Nanobody substitutions against an IS110-like transposase domain

A glycine in one of the target's strands, having no side chain, left room for a binder ring to lie close to the backbone, beside an aspartate and a glutamate. The target was a transposase IS110-like N-terminal domain-containing protein from Bacillota, and the binder was a nanobody (VHH). All structures and binding outcomes described here were computed, and none was measured.

Target sequence: MEILIERCCGLDVHKKSITACIITPKGKEIRSFETLTRRLVDLVDWIKSERCSHVAMESTGDYWKPIYNLLELEDVKPIVVNAQHIKAVPGEKRM

Starting nanobody: QVQLQESGGGLVQTGGSLRLSCKASGRTSGIIIMAWSRQAPGKQREFVASIVIIDGDTYYSGSVKGRFTVSRDNAKETVYLQMNDLKPEDSAVYYCAARRVGRSSGRFSIDRYWGRGTQVTVSS

Here is the predicted structure of the unmutated complex.
């Protein structure tokens, strides 16, 4: 199983859609998926076909939960991040 | 911009132990995973171990499972690789890597950073 360092997947999760980006040694691909169960299964199948073991995601509200639970069921590690992790201000560091 | 600095490499006999450290500095908020990879001369860089920063979950390649342990300190800016029962085939340059999430022009992004590497040599 390829680890996030060589192959990574990022999800930008919204109420009705997920924009997914997979980066591999061969390049970058972006796809959008509706948040219907069948479409989320298609998303997870794509992630697994690219051998991504981990998936980072950002979401408003609780919209991340359905895809999070599906990824866990499929042995793909989901990592939920928030806006504070993403919007580091210059000169403002950890601590 | 994230800087990663490995330390703790050296020469050790077969069966011995070493502990590698990797300190992250710079824009370290947003790092979601830190990992160790290694590269022996003439070989491709291969995954060794990783740790998810938020929850501490760890993952290992089959070749090191049971012998190596990845861990982090309380500050979550240094990770370690404890290497036990070392074998000559573990000889390599060991690299620390990190993935950091961010937004660029409104897009969610995941960037990869590598350290300079530290040499581990396991003698017979």
């Amino acid at each position: 199983m390829e680890i996030l360092i060589e192959r990574c997947c990022g999800l930008d999760v919204h109420k009705k859609s997920i924009t997914a980006c997979i980066i591999t040694p061969k390049g970058k691909e972006i796809r959008s998926f509706e948040t219907l169960t069948r479409r989320l299964v298609d998303l997870v199948d794509w992630i697994k076909s690219e051998r991504c073991s981990h998936v980072a995601m950002e979401s408003t509200g609780d919209y991340w939960k359905p895809i999070y639970n599906l990824l866990e069921l499929e042995d793909v590690k989901p990592i939920v991040v928030n806006a504070q992790h993403i919007k580091a201000v210059p000169g403002e560091k950890r601590m | 911009q994230v800087q990663l600095q490995e330390s703790g490499g050296g020469l050790v006999q077969t069966g011995g132990s070493l502990r590698l450290s990797c300190k992250a500095s710079g824009r370290t908020s947003g790092i979601i995973i830190m990992a160790w990879s290694r590269q022996a001369p003439g070989k491709q860089r291969e995954f060794v171990a990783s740790i998810v920063i938020i929850d501490g979950d760890t993952y290992y390649s089959g070749s090191v499972k049971g012998r190596f342990t990845v861990s982090r300190d309380n500050a979550k800016e240094t990770v370690y690789l404890q290497m036990n029962d070392l074998k000559p085939e573990d000889s390599a340059v060991y690299y620390c890597a990190a993935r950091r999430v961010g937004r660029s022009s409104g897009r969610f992004s995941i960037d990869r950073y590598w350290g300079r590497g530290t040499q581990v040599t396991v003698s017979s």

Numbering runs sequentially along each chain, with no antibody scheme. Every substitution was in the binder, and each variant was built on and compared with the working design, the best so far, which at first was the starting nanobody.

The first variant was p.Gly30Ile + p.Asp57Ser + p.Ala97Pro. In CDR1, Gly30 had shared a backbone hydrogen bond with target His85; in CDR2, Asp57 had formed a salt bridge with target Lys77; and in CDR3, Ala97 had rested on target Ile5. Relative to the working design, predicted binding deteriorated. No reliable pose emerged, so the lost charge and the altered backbone preferences both remained possible causes.

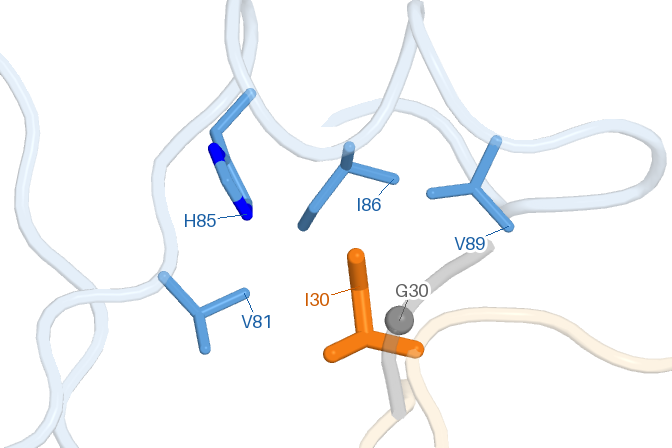
The site of p.Gly30Ile, with the old residue in gray, the new side chain in orange, and target Val81, His85, Ile86 and Val89 in blue. These views use one predicted model apiece and draw its polar contacts as dashes; the discussion ignores those that don't recur across predictions.

The substitution p.Phe108Leu replaced the CDR3 ring that covered target Gly10, Leu11, Asp12, Ala56, Met57, Glu58, Val81 and Ile86. It was evaluated for its effect on binding, and the computed call was unfavorable. The binder could not be placed with confidence. Leucine, smaller and not flat, probably filled this patch less well.

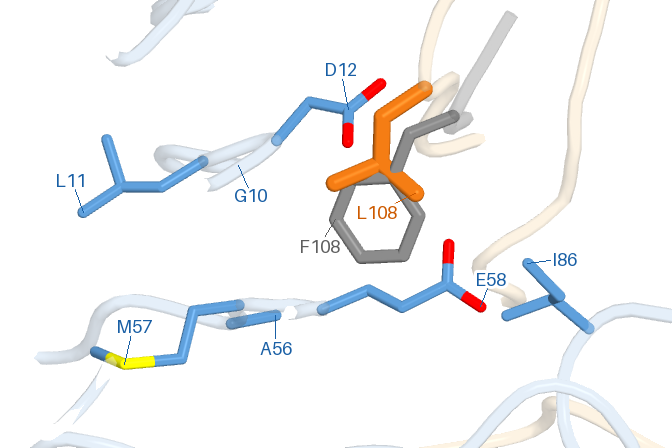
The substitution p.Phe108Leu among target Gly10, Asp12, Ala56, Met57 and Glu58.

In p.Ile110Pro, proline replaced a CDR3 isoleucine that lay against target Cys8. The variant was predicted to be roughly affinity-preserving and was not adopted. In a shifted pose, Pro110 reached target Cys8, Cys9, Gly10 and Ile23, while framework Trp114 left target Ile5. The gains and the loss may have offset each other.

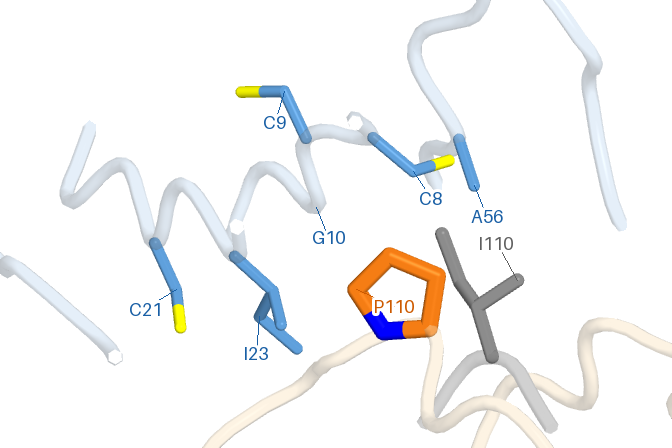
The substitution p.Ile110Pro beside target Cys8, Cys9, Gly10 and Ile23.

Next, p.Arg103Met removed a CDR3 arginine that formed salt bridges with target Asp12 and Glu58 and leaned on target Ile86. The binder's modelled hold on the target loosened, and no dependable pose was found. Methionine keeps much of arginine's length without its charge, which suggested that the acidic pair needed a positive partner.

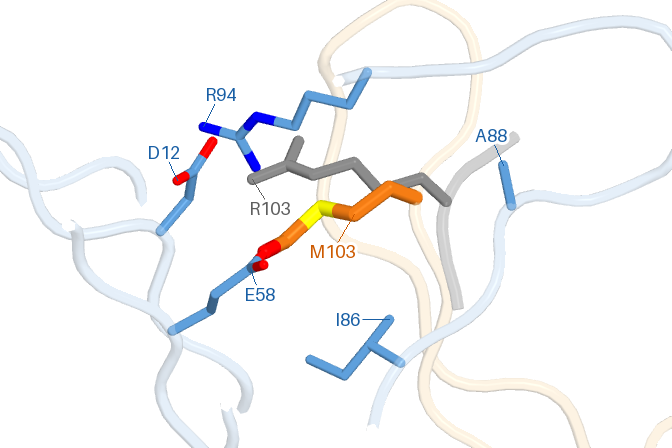
The substitution p.Arg103Met near target Asp12, Glu58 and Ile86.

The variant p.Gly30Phe + p.Ile33Lys + p.Tyr59Trp changed CDR1 and CDR2 residues that met target His85, Leu4 and His54, respectively. The model reported severely impaired binding and left the placement uncertain. A charge against leucine could have been costly, as could either larger side chain, but their effects were not separable.

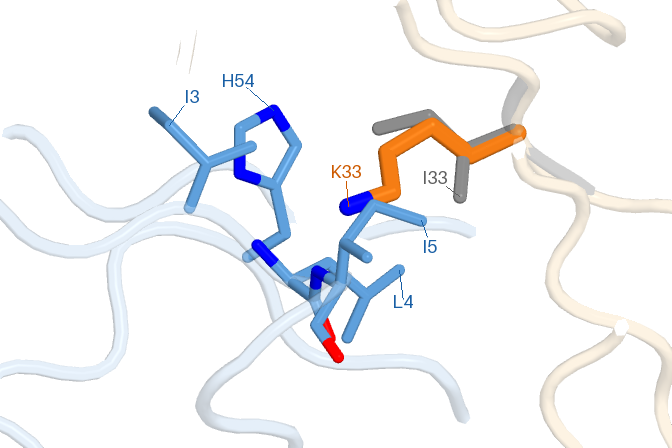
The substitution p.Ile33Lys, laid onto the earlier design's pose, with target Ile3, Leu4, Ile5 and His54.

Within CDR3, p.Arg99Leu + p.Phe108Leu + p.Ile110Pro altered the ring over target Gly10, the isoleucine on target Cys8, and an arginine that hydrogen-bonded to the backbone of target Leu4 and Ile5 while touching both and Cys8. Predicted binding persisted about unchanged, and the working design stayed. Leu99 kept contact with target Ile5 and Cys8 without the hydrogen bonds. Leu108 touched target Gly10, Ala56, Met57 and Ile86 and made a backbone hydrogen bond to Asp12, and Pro110 met target Cys21 and Ile23. Elsewhere, binder Ser109 gained a hydrogen bond to target Lys28, and binder Arg112 traded its salt bridge with target Glu6 for a bond to the Thr24 backbone. Since p.Phe108Leu alone had been unfavorable, its companions apparently compensated.

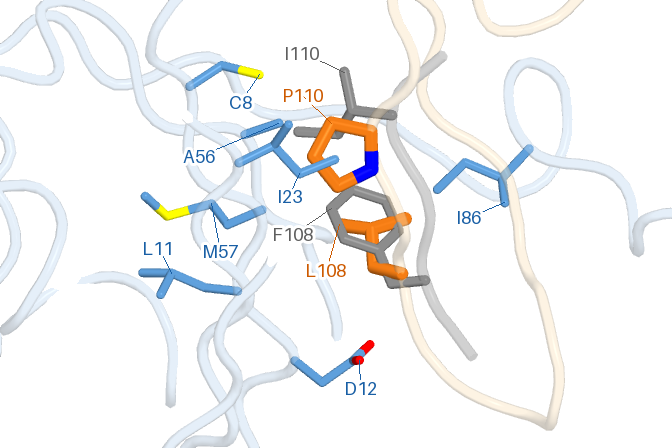
The substitutions p.Phe108Leu + p.Ile110Pro with target Cys8, Asp12, Ile23, Ala56 and Met57.

In p.Ile32Leu + p.Arg100Phe + p.Ile110Glu, the original Ile32 had touched target Ile79, Ile110 had touched target Cys8, and Arg100 had had no consistent partner. The computed call on binding was strongly unfavorable, with no trustworthy pose. Glutamate on the nonpolar surface around Cys8 was a plausible cause, though it was never tested alone.

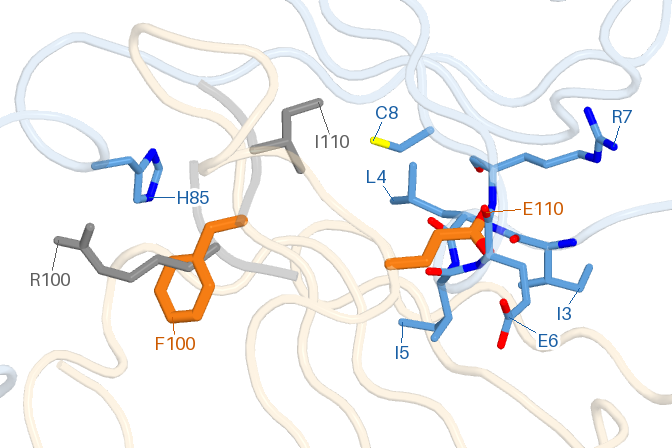
The substitutions p.Arg100Phe + p.Ile110Glu, laid onto the earlier design's pose, with target Ile5, Glu6, Cys8 and His85.

The variant p.Gly26Arg + p.Asp55Glu + p.Phe108Met changed a CDR1 glycine without lasting target contact, a CDR2 aspartate paired with target Lys77, and the ring over target Gly10. It was predicted to be affinity-lowering, and its contacts could not be read reliably. Loss of the ring may have contributed, but the other substitutions could not be cleared.

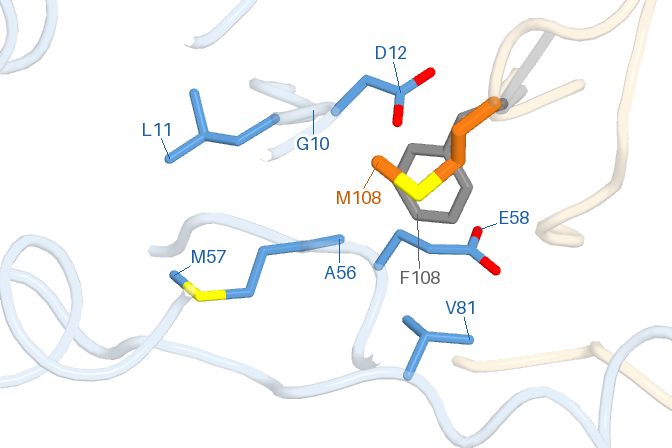
The substitution p.Phe108Met among target Gly10, Asp12, Ala56, Met57 and Val81.

Before p.Ile33Arg + p.Gly102Ile + p.Phe108His, Ile33 had rested on target Leu4, Gly102 had grazed target Ile86, and Phe108 had covered the target Gly10 patch. With these substitutions, the predicted hold loosened greatly, and the pose was unresolved. Polar side chains in place of hydrophobic ones offered one explanation, and a less flexible CDR3 another.

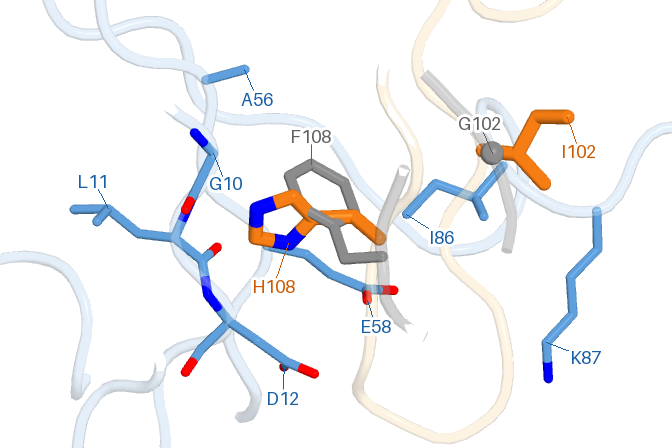
The substitutions p.Gly102Ile + p.Phe108His, laid onto the earlier design's pose, with target Gly10, Asp12, Glu58 and Ile86.

The substitution p.Phe108Tyr added only a hydroxyl to the ring lying on target Gly10, Ala56 and their neighbors. The model returned greatly impaired binding and no convincing pose. The site probably lacked either room for the hydroxyl or a well-placed partner to repay its burial.

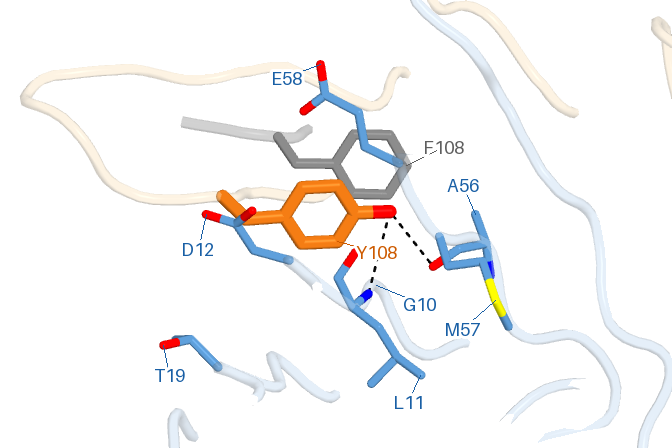
The substitution p.Phe108Tyr among target Gly10, Asp12, Thr19, Ala56 and Glu58.

With p.Ile110Leu, the side chain on target Cys8 changed only its branching. Expected binding remained about level, and the substitution was not kept. The pose moved, Leu110 touched target Cys8 and Ala56, and binder Ile54 gained contact with target His85. Together with the proline result, this suggested that position 110 accepted several nonpolar shapes.

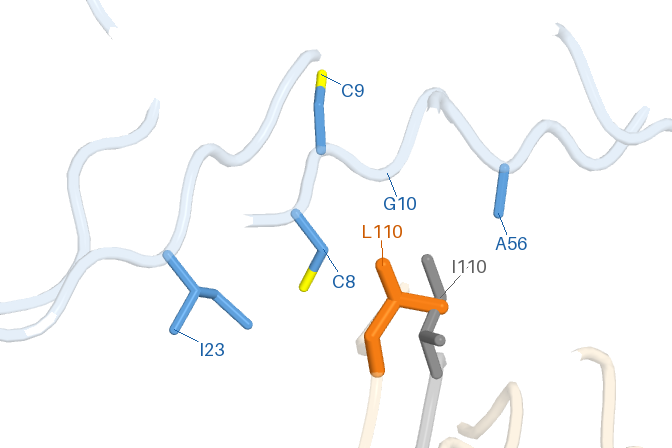
The substitution p.Ile110Leu beside target Cys8, Ile23 and Ala56.

The variant p.Ser29Ala + p.Ile54Trp + p.Gly102Ile altered a glancing contact in each CDR: Ser29 with target His85, Ile54 with target Ile79, Val80 and Val81, and Gly102 with target Ile86. The computed verdict on binding was strongly unfavorable. No firm pose was available to explain it, although tryptophan or the new isoleucine may have been too bulky.

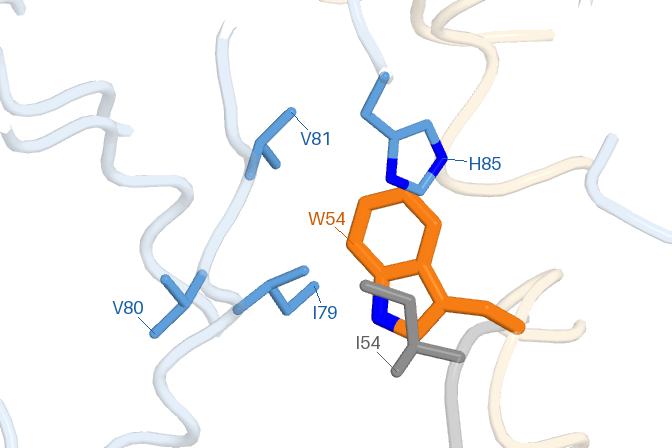
The substitution p.Ile54Trp near target Ile79, Val80, Val81 and His85.

In p.Arg112Tyr, tyrosine replaced a CDR3 arginine that lay on target Ile5, hydrogen-bonded to its backbone and formed a salt bridge with target Glu6. The variant was predicted to be strongly affinity-enhancing and became the working design. Tyr112 settled against target Glu6 and Cys8 in a shifted pose, where binder Ile33 reached target Ile79 and binder Arg99 bonded to the backbone of target Arg7. The ring's packing and the new seating apparently outweighed the lost polar contacts.

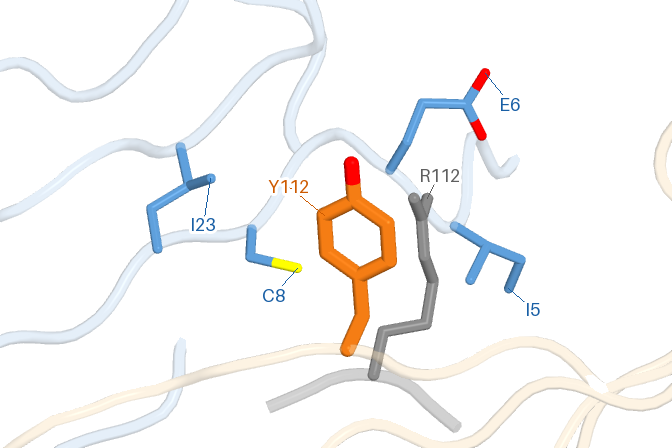
The substitution p.Arg112Tyr with target Ile5, Glu6, Cys8 and Ile23.

On that background, p.Ala97Ile enlarged a residue at the base of CDR3 that only brushed target Ile5. The modelled hold loosened sharply, leaving no credible pose. A branched side chain probably crowded either Ile5 or the binder's own loop.

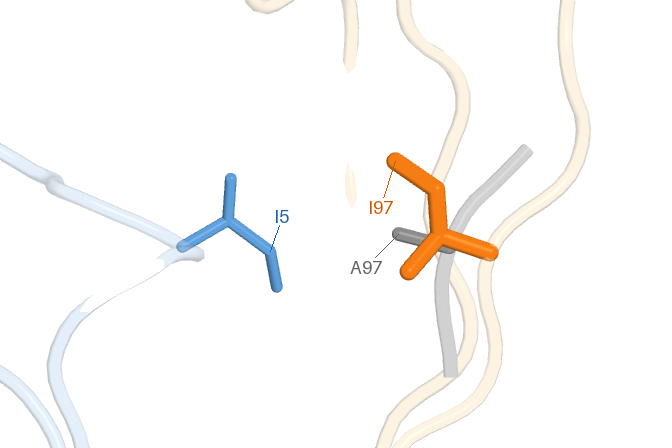
The substitution p.Ala97Ile beside target Ile5.

The variant p.Ile32Leu + p.Ile33Met + p.Tyr112Arg combined CDR1 changes with a return to arginine. Ile32 had skimmed target Ala56, Ile79 and Val81, Ile33 had lain on target His54 and Ile79, and Tyr112 on target Glu6 and Cys8. The model indicated greatly impaired binding. Leu32 met target Ala56, Met33 met target Leu4 and Ile5, and Arg112 recovered its earlier polar contacts. However, binder Arg99 lost its bond to target Arg7, and binder Phe47 and Val52 left target Ile3 and Ile79, respectively. Given the earlier result at position 112, the reversion was the likeliest cause.

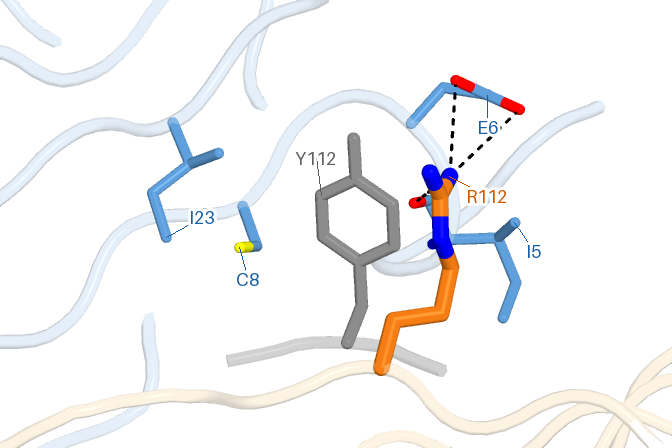
The substitution p.Tyr112Arg with target Ile5, Glu6, Cys8 and Ile23.

In p.Ile33Met + p.Arg99Lys + p.Arg107Tyr, the replaced Ile33 had touched target His54 and Ile79, Arg99 had bonded to the backbone of target Leu4, Ile5 and Arg7, and Arg107 in CDR3 had lacked a stable contact. Predicted binding improved greatly, and this became the working design. Met33 kept target His54, Lys99 kept the bonds to target Ile5 and Arg7, and Tyr107 lay on target Thr19 and Ile30. Binder Ser104 and Ser105 gained hydrogen bonds to target Lys28, and binder Ser109 met target Cys21. The wider CDR3 footprint was a plausible reason, but no single substitution could be credited.

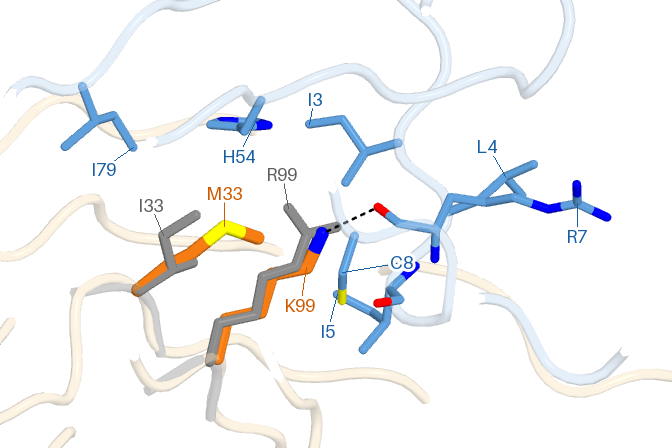
The substitutions p.Ile33Met + p.Arg99Lys with target Ile5, Arg7, Cys8, His54 and Ile79.

The substitution p.Asp111Leu replaced a CDR3 aspartate in only faint contact with target Cys8 and Ile23. Its computed effect on binding was strongly unfavorable, and the placement was unreliable. The contacts did not explain this; the aspartate may have supported the loop's shape.

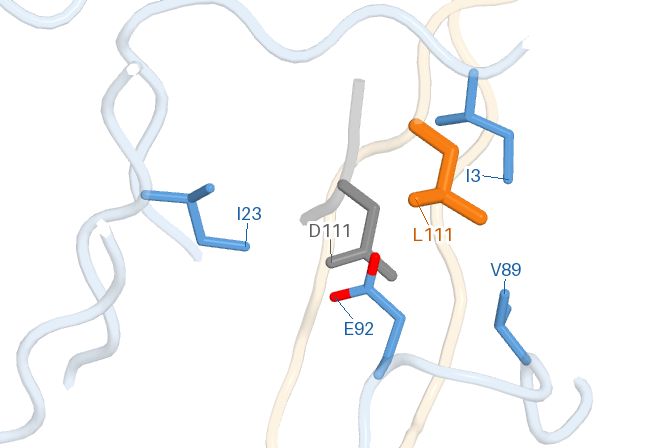
The substitution p.Asp111Leu with target Ile3, Ile23, Val89 and Glu92.

Before p.Val52Thr + p.Ile54Ser + p.Lys99Leu, Val52 had touched target Ile79, Ile54 had touched target Ile79 and His85, and Lys99 had bonded to the backbone of target Ile5 and Arg7. The variant was predicted to be strongly affinity-lowering. In a shifted pose, Thr52 met target Lys77 and Ile79, Ser54 scarcely reached Ile79, and Leu99 retained only target Cys8. Despite some added CDR3 packing, the serine bonds to target Lys28 disappeared. Lost hydrogen bonds and a less hydrophobic CDR2 may both have mattered, although Leu99 had been tolerated in an earlier combination.

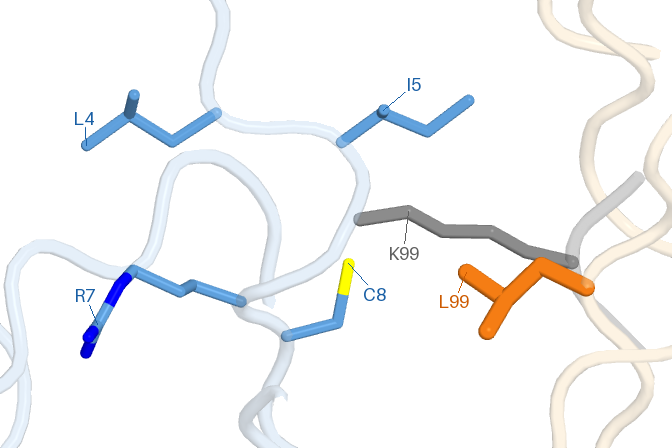
The substitution p.Lys99Leu with target Leu4, Ile5, Arg7 and Cys8.

The best design overall carried p.Ile33Met + p.Arg99Lys + p.Arg107Tyr + p.Arg112Tyr. It was predicted to bind far better than the starting nanobody, with a confidently modelled interface.

Final nanobody: QVQLQESGGGLVQTGGSLRLSCKASGRTSGIIMMAWSRQAPGKQREFVASIVIIDGDTYYSGSVKGRFTVSRDNAKETVYLQMNDLKPEDSAVYYCAAKRVGRSSGYFSIDYYWGRGTQVTVSS

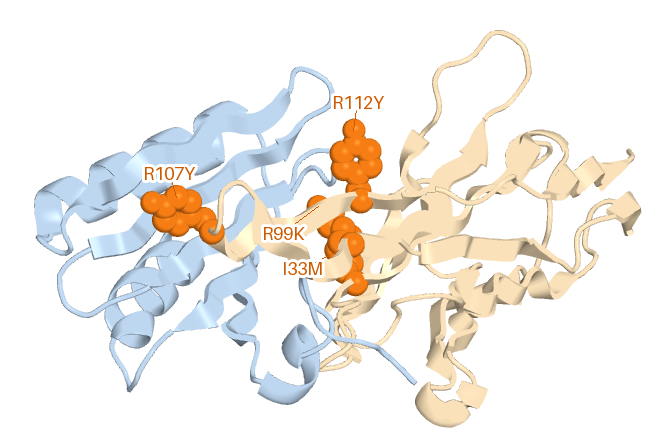
The whole final complex, with the target in pale blue, the binder in pale orange, and side chains that differ from the start as orange spheres.

The predictions favored an interface carried mainly by CDR3. They preferred phenylalanine at binder position 108 over target Gly10 and Ala56, arginine at 103 against target Asp12 and Glu58, and tyrosine at 112 on target Glu6 and Cys8, the only gain traced to a single substitution. Position 110 accepted isoleucine, leucine or proline against target Cys8. Met33, Lys99 and Tyr107 were favored as a set, with the lysine donating hydrogen bonds to the target backbone and the tyrosine covering target Thr19 and Ile30. In CDR2, the best model kept nonpolar Val52 and Ile54 on target Ile79 and acidic Asp55 and Asp57 beside target Lys77, although none of these was varied alone.

The predictions argued against tyrosine at 108, leucine there without accompanying changes, methionine at 103, isoleucine in place of the small Ala97, and leucine in place of Asp111. Charges at 33 or 110 and bulky replacements for Gly30 or Gly102 appeared only in unfavorable combinations, so the case against them was less direct. Light contact with the target did not mean that a position was free to change.